# A nanobody against the tryptophan patch of TusB

A tryptophan was the landmark of this site, a broad aromatic side chain on a helix of the bacterial sulfurtransferase complex subunit TusB. Let us follow a nanobody as it was changed around that spot, with each mutant made from the best design so far, which I will call the working design. Every structure and every gain or loss in binding was predicted by computer, and none was measured.

The target sequence: MLVLIKSSPDTDEGRRGLKMARDLSADIVFLQDGVYFALSEMIDGFCGTAYATEEDLALRGLRDRVNGVKVVGWEELVDMMADEEKVIGAI

The starting nanobody: QVQLQESGGGLVQPGGSLRLSCAASGTDVSLYVMGWYRQAPGKERELVASITPEGVLLYAESVEGRFTISRDNVKNTLYLQMNSLKPEDTAMYYCRDVKHNSWGQGTQVTVSS

A model of the two together, with the target as the first chain:
């Protein structure tokens, strides 16, 4: 199960999306403003695999500041979505 | 054998609208992740929009709010409604069945005054 988060950690939507991914024991992908979750320790205690898109990180100047996430490109993200049983989002 | 045929491209003025169609055979647009991609001259191909079997939508940030992906399961056809078109949207647009890594031949969209 894969949960896609496009909303930043400063939003109710982004925070609820992270909680949903934890409650579902899902893997999570941060895109657009959601990549701000990948800044140090913001996803503390997350048991699944967390990803952030390289394109969105680069656009925001965050490529060298991420912690605790795997960086993926758009092609890899779409392939991941195609291989998952369920995809939720983008929140 | 998956076959995808795009149509609906053309020349349009900035602010205009177009609707792209992707007629599919040998697959079912409701069972697999389907996507629209575009490639402008001198650029790499990029994802524009995708839809999952569950109906989960993903849009590139540059098109969100202007483009809408949809499908008609009876006609086995994928659509891209493009509104408020900009010169930056000029590209060859491709339909893709992601699971089978199958691509159409593309339809050209040109936004120019």
């Amino acid at each position: 199960m894969l949960v896609l988060i496009k909303s930043s950690p400063d939003t109710d939507e982004g925070r609820r999306g992270l909680k949903m991914a934890r409650d579902l024991s899902a893997d999570i992908v941060f895109l657009q403003d959601g990549v701000y979750f990948a800044l140090s320790e913001m996803i503390d205690g997350f048991c699944g695999t967390a990803y952030a898109t390289e394109e969105d990180l680069a656009l925001r100047g965050l490529r060298d500041r991420v912690n605790g996430v795997k960086v993926v490109g758009w092609e890899e993200l779409v392939d991941m979505m195609a291989d998952e049983e369920k995809v939720i989002g983008a929140i | 054998q998956v076959q995808l045929q795009e149509s609906g491209g053309g020349l349009v003025q900035p602010g205009g609208s177009l609707r792209l169609s992707c007629a599919a055979s040998g697959t079912d647009v409701s069972l697999y992740v389907m996507g629209w991609y575009r490639q402008a001259p001198g650029k790499e191909r990029e994802l524009v929009a995708s839809i999952t079997p569950e109906g989960v939508l993903l849009y590139a940030e540059s098109v969100e709010g202007r483009f809408t992906i949809s499908r008609d399961n009876v006609k086995n056809t994928l659509y891209l409604q493009m509104n408020s078109l900009k010169p930056e949207d000029t590209a060859m647009y491709y339909c893709r069945d992601v699971k089978h890594n199958s691509w159409g031949q593309g339809t050209q969209v040109t936004v120019s005054s």

Numbering runs sequentially along each chain, without any antibody scheme.

The tryptophan was W74 of TusB. In the starting model, the nanobody's framework L47 rested on it and on target V78, while L58 in CDR2 touched it and target M81. Binder V33 in CDR1 and V98 in CDR3 both met target A82, and binder V56 in CDR2 lay on target V87 and G89. Around these nonpolar contacts, binder E61, E64, R96 and K99 formed salt bridges with target R60, K6, D79 and D83, respectively.

## The helix face and the neighboring strand

The first mutant, L58M/R96Y, was computed to be unfavorable. Leucine 58 had rested against target W74 and M81, and the arginine in CDR3 had paired with target D79. The mutant could not be placed reliably, so its contacts were unknown. Tyrosine cannot form that salt bridge, and methionine is more flexible than leucine, so either change may have hurt.

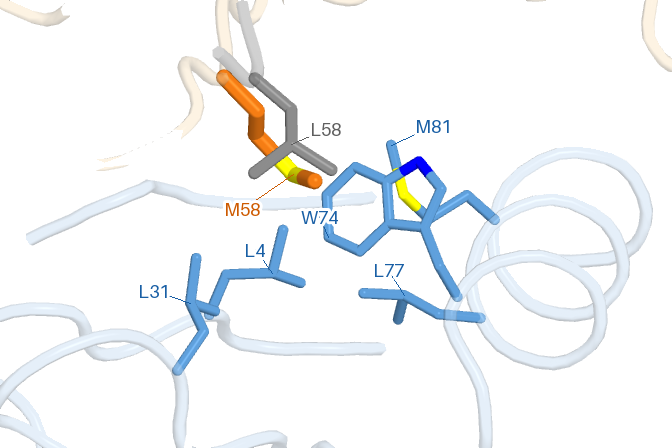
L58M is shown near target W74, L77 and M81, with the old side chain in gray, the new one in orange and the target's residues in blue. In every panel, a dashed line is a polar contact in that particular model; the text counts only contacts that most of the models share.

E54D/V98F was computed to be favorable and became the working design. In CDR2, the glutamate had only grazed target E85, K86 and V87, whereas the shorter aspartate made a hydrogen bond to the backbone of V87. The phenylalanine covered target V78 and A82 as valine had, but offered a broader surface. Elsewhere, binder S50 and T52 gained packing on target V78 and M81, respectively. Binder Y59 and E61 lost contact with target Q32, and E61 no longer sat near the like charge of target D33. The credit could not be divided between the two changes.

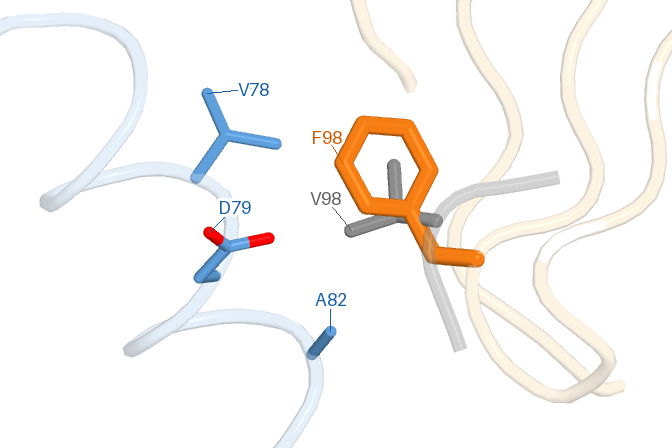
V98F is shown with target V78, D79 and A82.

For V33L/Y59F/F98W, the computed effect was strongly unfavorable. Binder V33 had touched target A82, F98 had covered target V78 and A82, and Y59 in CDR2 had just brushed target W74. No dependable model of the new complex emerged. Enlarging two side chains over the same alanine may have crowded it.

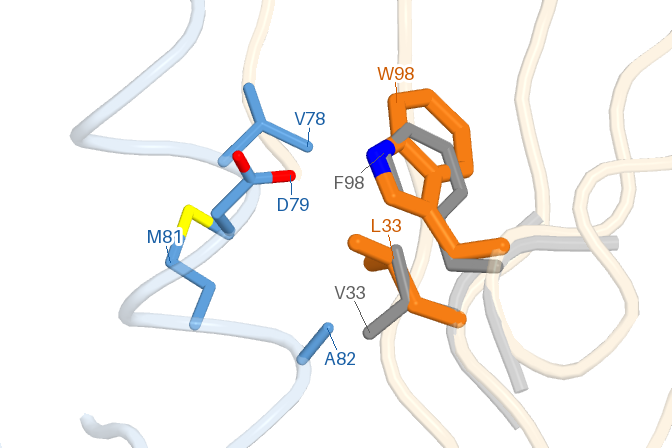
F98W and V33L are shown with target V78, D79, M81 and A82.

V33L/F98Y was computed to be unfavorable, and its placement was uncertain. Both original side chains had made nonpolar contact with target A82. The bulkier leucine or the tyrosine's added hydroxyl might have disturbed that fit.

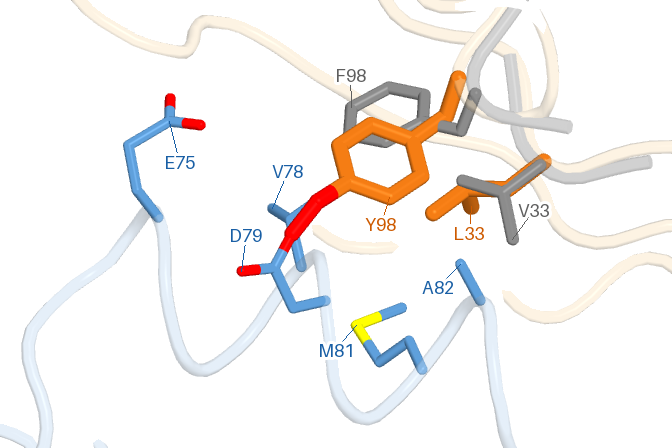
F98Y and V33L appear beside target V78, D79, M81 and A82.

Three changes in CDR2, T52L/L58M/Y59W, were together computed to be highly unfavorable. Binder T52 had leaned on target M81, L58 had by now settled against target L4, W74 and M81, and Y59 had sat at the edge of W74. With no trustworthy structure for the mutant, we can only suspect that this cluster could not absorb so much reshaping.

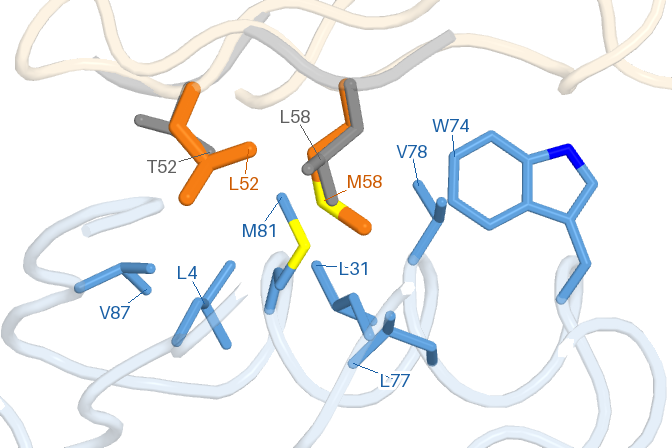
L58M and T52L are laid onto the earlier design's pose, near target L4, W74, M81 and V87.

Next came T52V/D54E, which was computed to be unfavorable. Threonine had touched target M81, and aspartate had bonded to the backbone of target V87. The new contacts were unresolved. Valine removed a hydroxyl, and glutamate restored a side chain that had missed the backbone bond in the starting model, which may explain part of the loss.

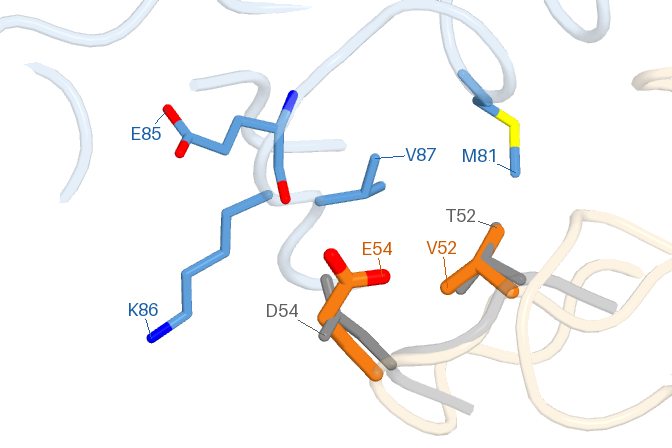
D54E and T52V are drawn with target M81, E85, K86 and V87.

## Around the target's D79

D54Y/F98D was computed to be unfavorable. The tyrosine gave up the hydrogen bond to target V87 and merely skimmed target E85. Aspartate 98 still touched target V78, but it lost A82 and lay against target D79, where the like charges probably repelled each other. Binder S50, T52 and V56 also lost packing, although L58 and E61 gained some, and binder E46 came close to another acid, target E55.

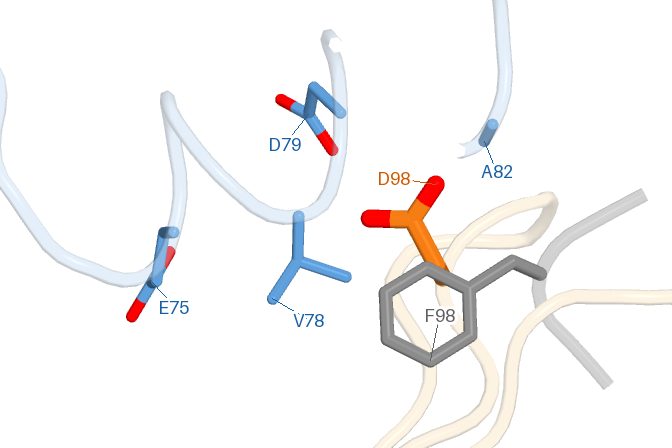
F98D is shown among target E75, V78, D79 and A82.

With D54R/R96P, the computed result was very unfavorable, and no convincing complex was found. The changes replaced both the aspartate bonded to target V87 and the arginine paired with target D79. Proline also restricts the backbone, so it may have altered the shape of CDR3.

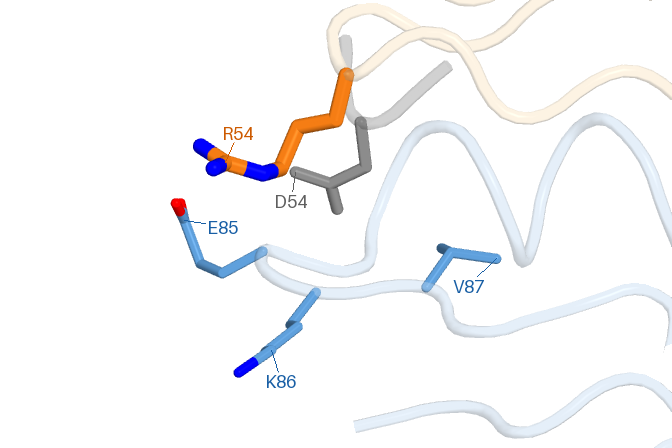
D54R is shown beside target E85, K86 and V87.

The mutant Y59F/F98W was computed to be favorable, and both changes were carried forward. Phenylalanine 59 stayed at the fringe of target W74, like the tyrosine before it. Tryptophan 98 kept the packing on target V78 and A82 and added a hydrogen bond to target D79, while binder L58 picked up target L77. An indole offers a nonpolar face and an NH donor, which plausibly suited a hydrophobic patch beside an acid, though neither change was tested alone.

Notice that the earlier V33L/Y59F/F98W differed from this mutant only by V33L. In that background, the leucine accounted for the large predicted loss.

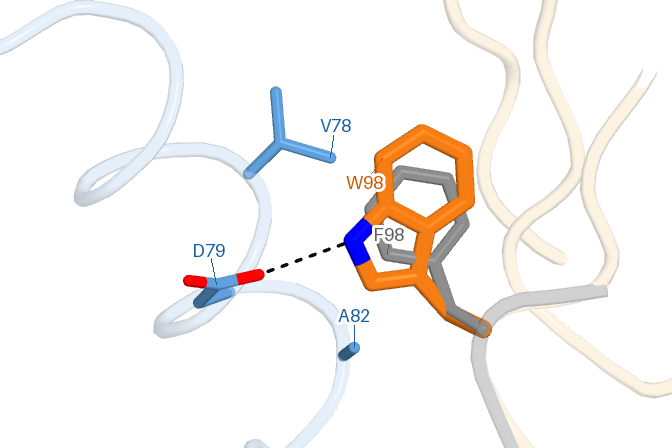
F98W is drawn with target V78, D79 and A82.

## The strand at the target's V87

D54N/V56I was computed to be unfavorable against the new working design. The asparagine lost the backbone hydrogen bond and hardly reached target V87. Isoleucine kept valine's contacts with target V87 and G89 and added I88, but binder L58 slipped off target L4. The extra packing apparently did not repay what was lost.

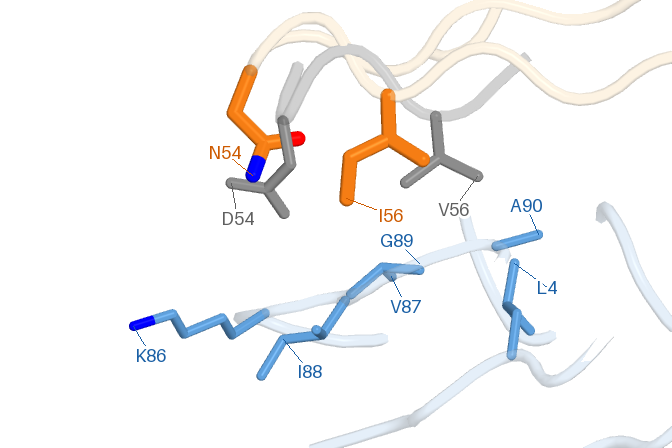
V56I and D54N are shown with target L4, V87, I88 and G89.

The combination V33L/D54N/V56I was computed to be strongly unfavorable. The old residues had engaged target A82, V87 and G89, and the new ones could not be located with confidence. Only V33L separated this mutant from the previous one, so the leucine deepened the loss in this setting, perhaps by adding bulk to an already disturbed fit.

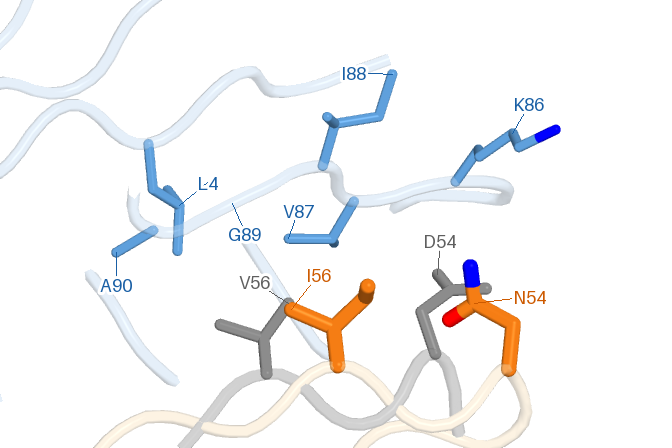
V56I and D54N appear alongside target K86, V87, I88 and G89.

For V56N/W98I, the computed outcome was unfavorable by a wide margin, with no settled binding geometry. A polar amide replaced the valine that had lain on target V87 and G89. Isoleucine removed both the ring over target V78 and A82 and the donor to target D79. Either loss could have mattered.

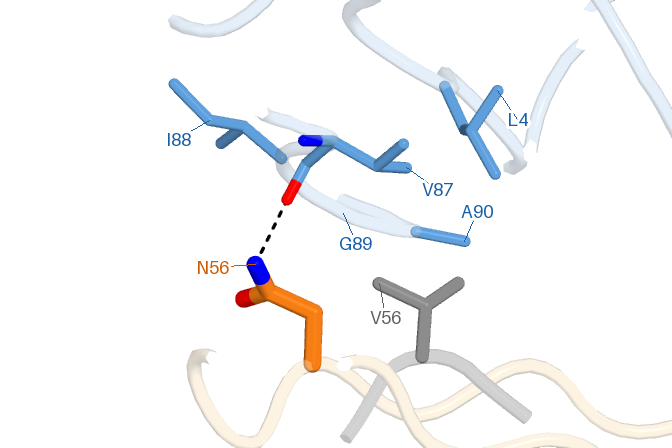
V56N is shown near target V87, I88, G89 and A90.

V56F/L58I was computed to be highly unfavorable. Valine had fitted against target V87 and G89, and leucine among target L4, W74, L77 and M81. The mutant gave no reliable contacts to inspect. Since both replacements were hydrophobic, shape was the likelier problem, with a large ring at one position and branching nearer the backbone at the other.

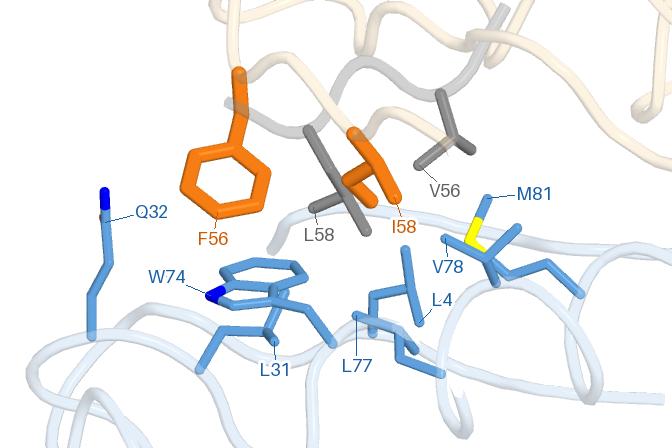
L58I and V56F are drawn with target L4, W74, L77 and M81.

Then came V33F/V56I, computed to be very unfavorable. Two valines, one on target A82 and the other on target V87 and G89, gave way to larger residues, and the nanobody's position became uncertain. Every mutant containing V56I had fared poorly, but always with other changes present, and here the ring at position 33 was also a suspect.

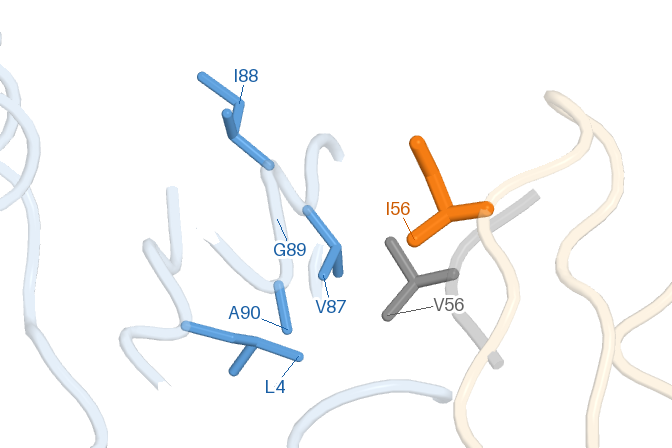
V56I is shown beside target L4, V87, I88 and G89.

## CDR1 and CDR2 across the site

The computed effect of D54S/F59Y was strongly unfavorable. Aspartate had bonded to the backbone of target V87, and phenylalanine had scarcely met target W74. Serine may have been too short to keep the bond, but no credible complex was available to check. The old contacts did not explain so large a loss.

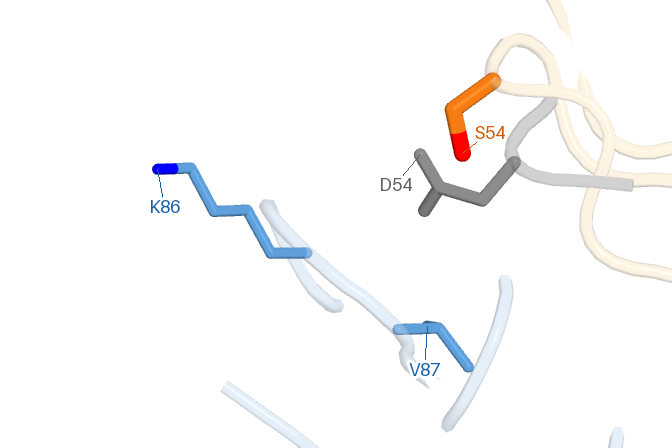
D54S is shown with target K86 and V87.

V33G/L58F/F59Y was computed to be highly unfavorable and yielded no clear arrangement. Glycine removed the side chain that had touched target A82, and tyrosine restored a hydroxyl at the margin of target W74. Phenylalanine 58 may have been too wide and rigid for the leucine's place among target L4, W74, L77 and M81.

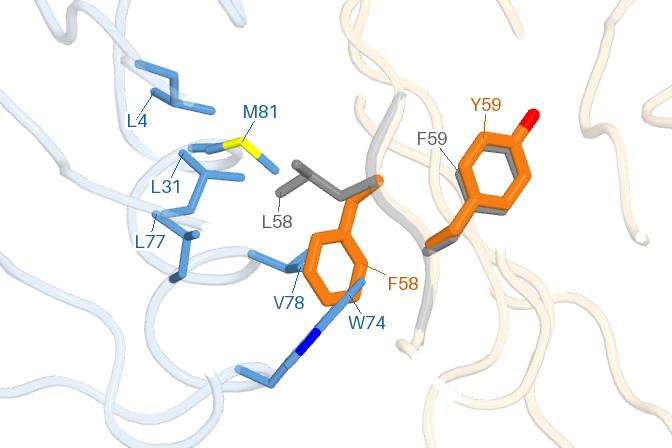
L58F and F59Y are laid onto the earlier design's pose, beside target L4, W74, L77 and M81.

With S50N/V56F/F59W, the computed result was very unfavorable. The small S50 in CDR2 had sat against target V78, V56 against target V87 and G89, and F59 just within reach of target W74. All three side chains grew, so crowding was a reasonable guess, although the mutant's contacts could not be established.

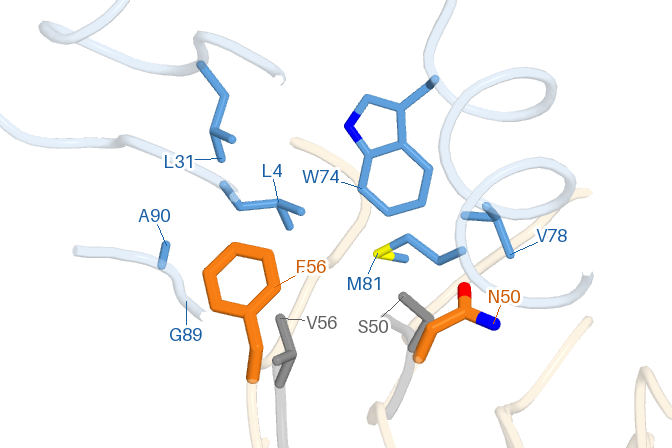
V56F and S50N are drawn with target W74, V78, M81 and G89.

V33L/D54N/L57A was computed to be favorable and became the working design. Where valine had touched only target A82, leucine 33 spanned target V78, M81 and A82. Asparagine 54 kept the hydrogen bond to the backbone of target V87, and binder T52 shifted from target M81 to V87. Position 57 in CDR2 had no consistent target contact before or after.

Recall that V33L/D54N/V56I had been strongly unfavorable. This mutant differed from it only in keeping V56 and carrying L57A. The smaller side chains may have let CDR2 settle in a way that accommodated the leucine, but the contacts did not reveal a mechanism.

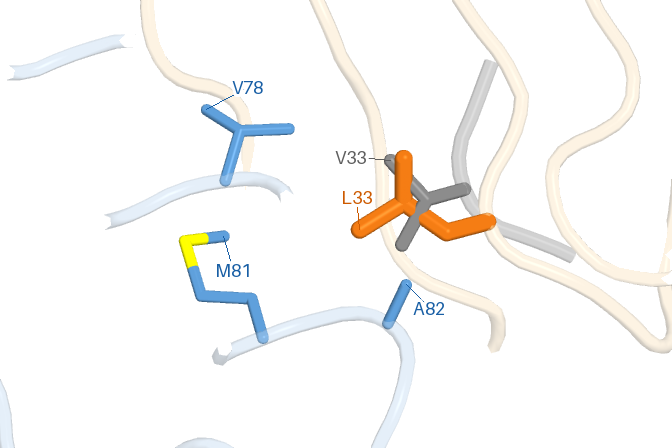
V33L is shown with target V78, M81 and A82.

The mutant T52R/F59I was computed to be strongly unfavorable. Threonine had rested on target V87, phenylalanine had lightly brushed target W74, and their replacements could not be placed reliably. Arginine may have been too long, or too costly to bury, where a compact residue had served.

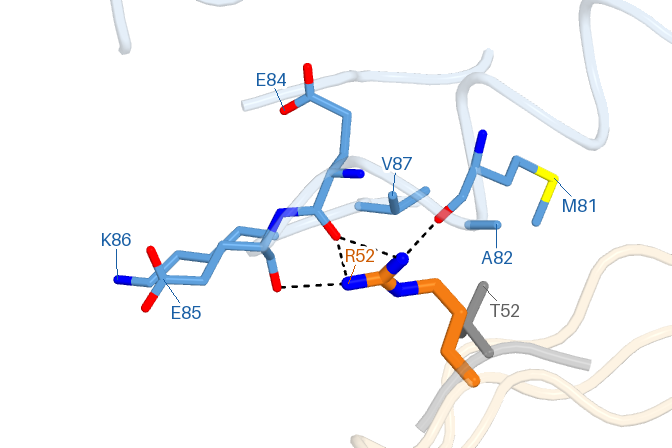
T52R appears near target M81, E84, E85 and V87.

## What the site asked of a binder

The best design overall was the one produced by V33L/D54N/L57A, which differed from the start by V33L/E54N/L57A/Y59F/V98W. Its predicted binding was far more favorable than that of the starting nanobody, with moderate confidence in the modelled interface.

The final sequence: QVQLQESGGGLVQPGGSLRLSCAASGTDVSLYLMGWYRQAPGKERELVASITPNGVALFAESVEGRFTISRDNVKNTLYLQMNSLKPEDTAMYYCRDWKHNSWGQGTQVTVSS

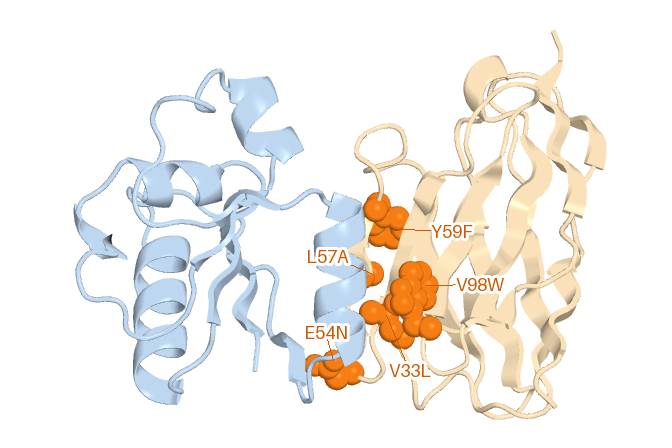
The whole final complex is shown with the target in pale blue, the binder in pale orange and the side chains that differ from the start as orange spheres.

The predictions favored a closely fitted nonpolar surface over the target's helix. Binder L58 sat among target L4, W74, L77 and M81, supported by framework L47 and A60 on target W74 and a small S50 on target V78. At binder position 98 they favored an aromatic ring, with tryptophan in the best design covering target V78 and A82 and joining binder R96 in engaging target D79. Along the strand they favored compact binder residues: threonine at 52, valine at 56, and aspartate or asparagine at 54, provided it bonded to the backbone of target V87.

They disfavored mutants that put an acid beside target D79, replaced binder L58 or R96, or enlarged binder positions 50, 52 or 56, although all those changes came in combinations. Leucine at binder position 33 reached more of the helix than valine in the best design, yet was costly in other backgrounds, so the predictions supported it only together with a compatible CDR2.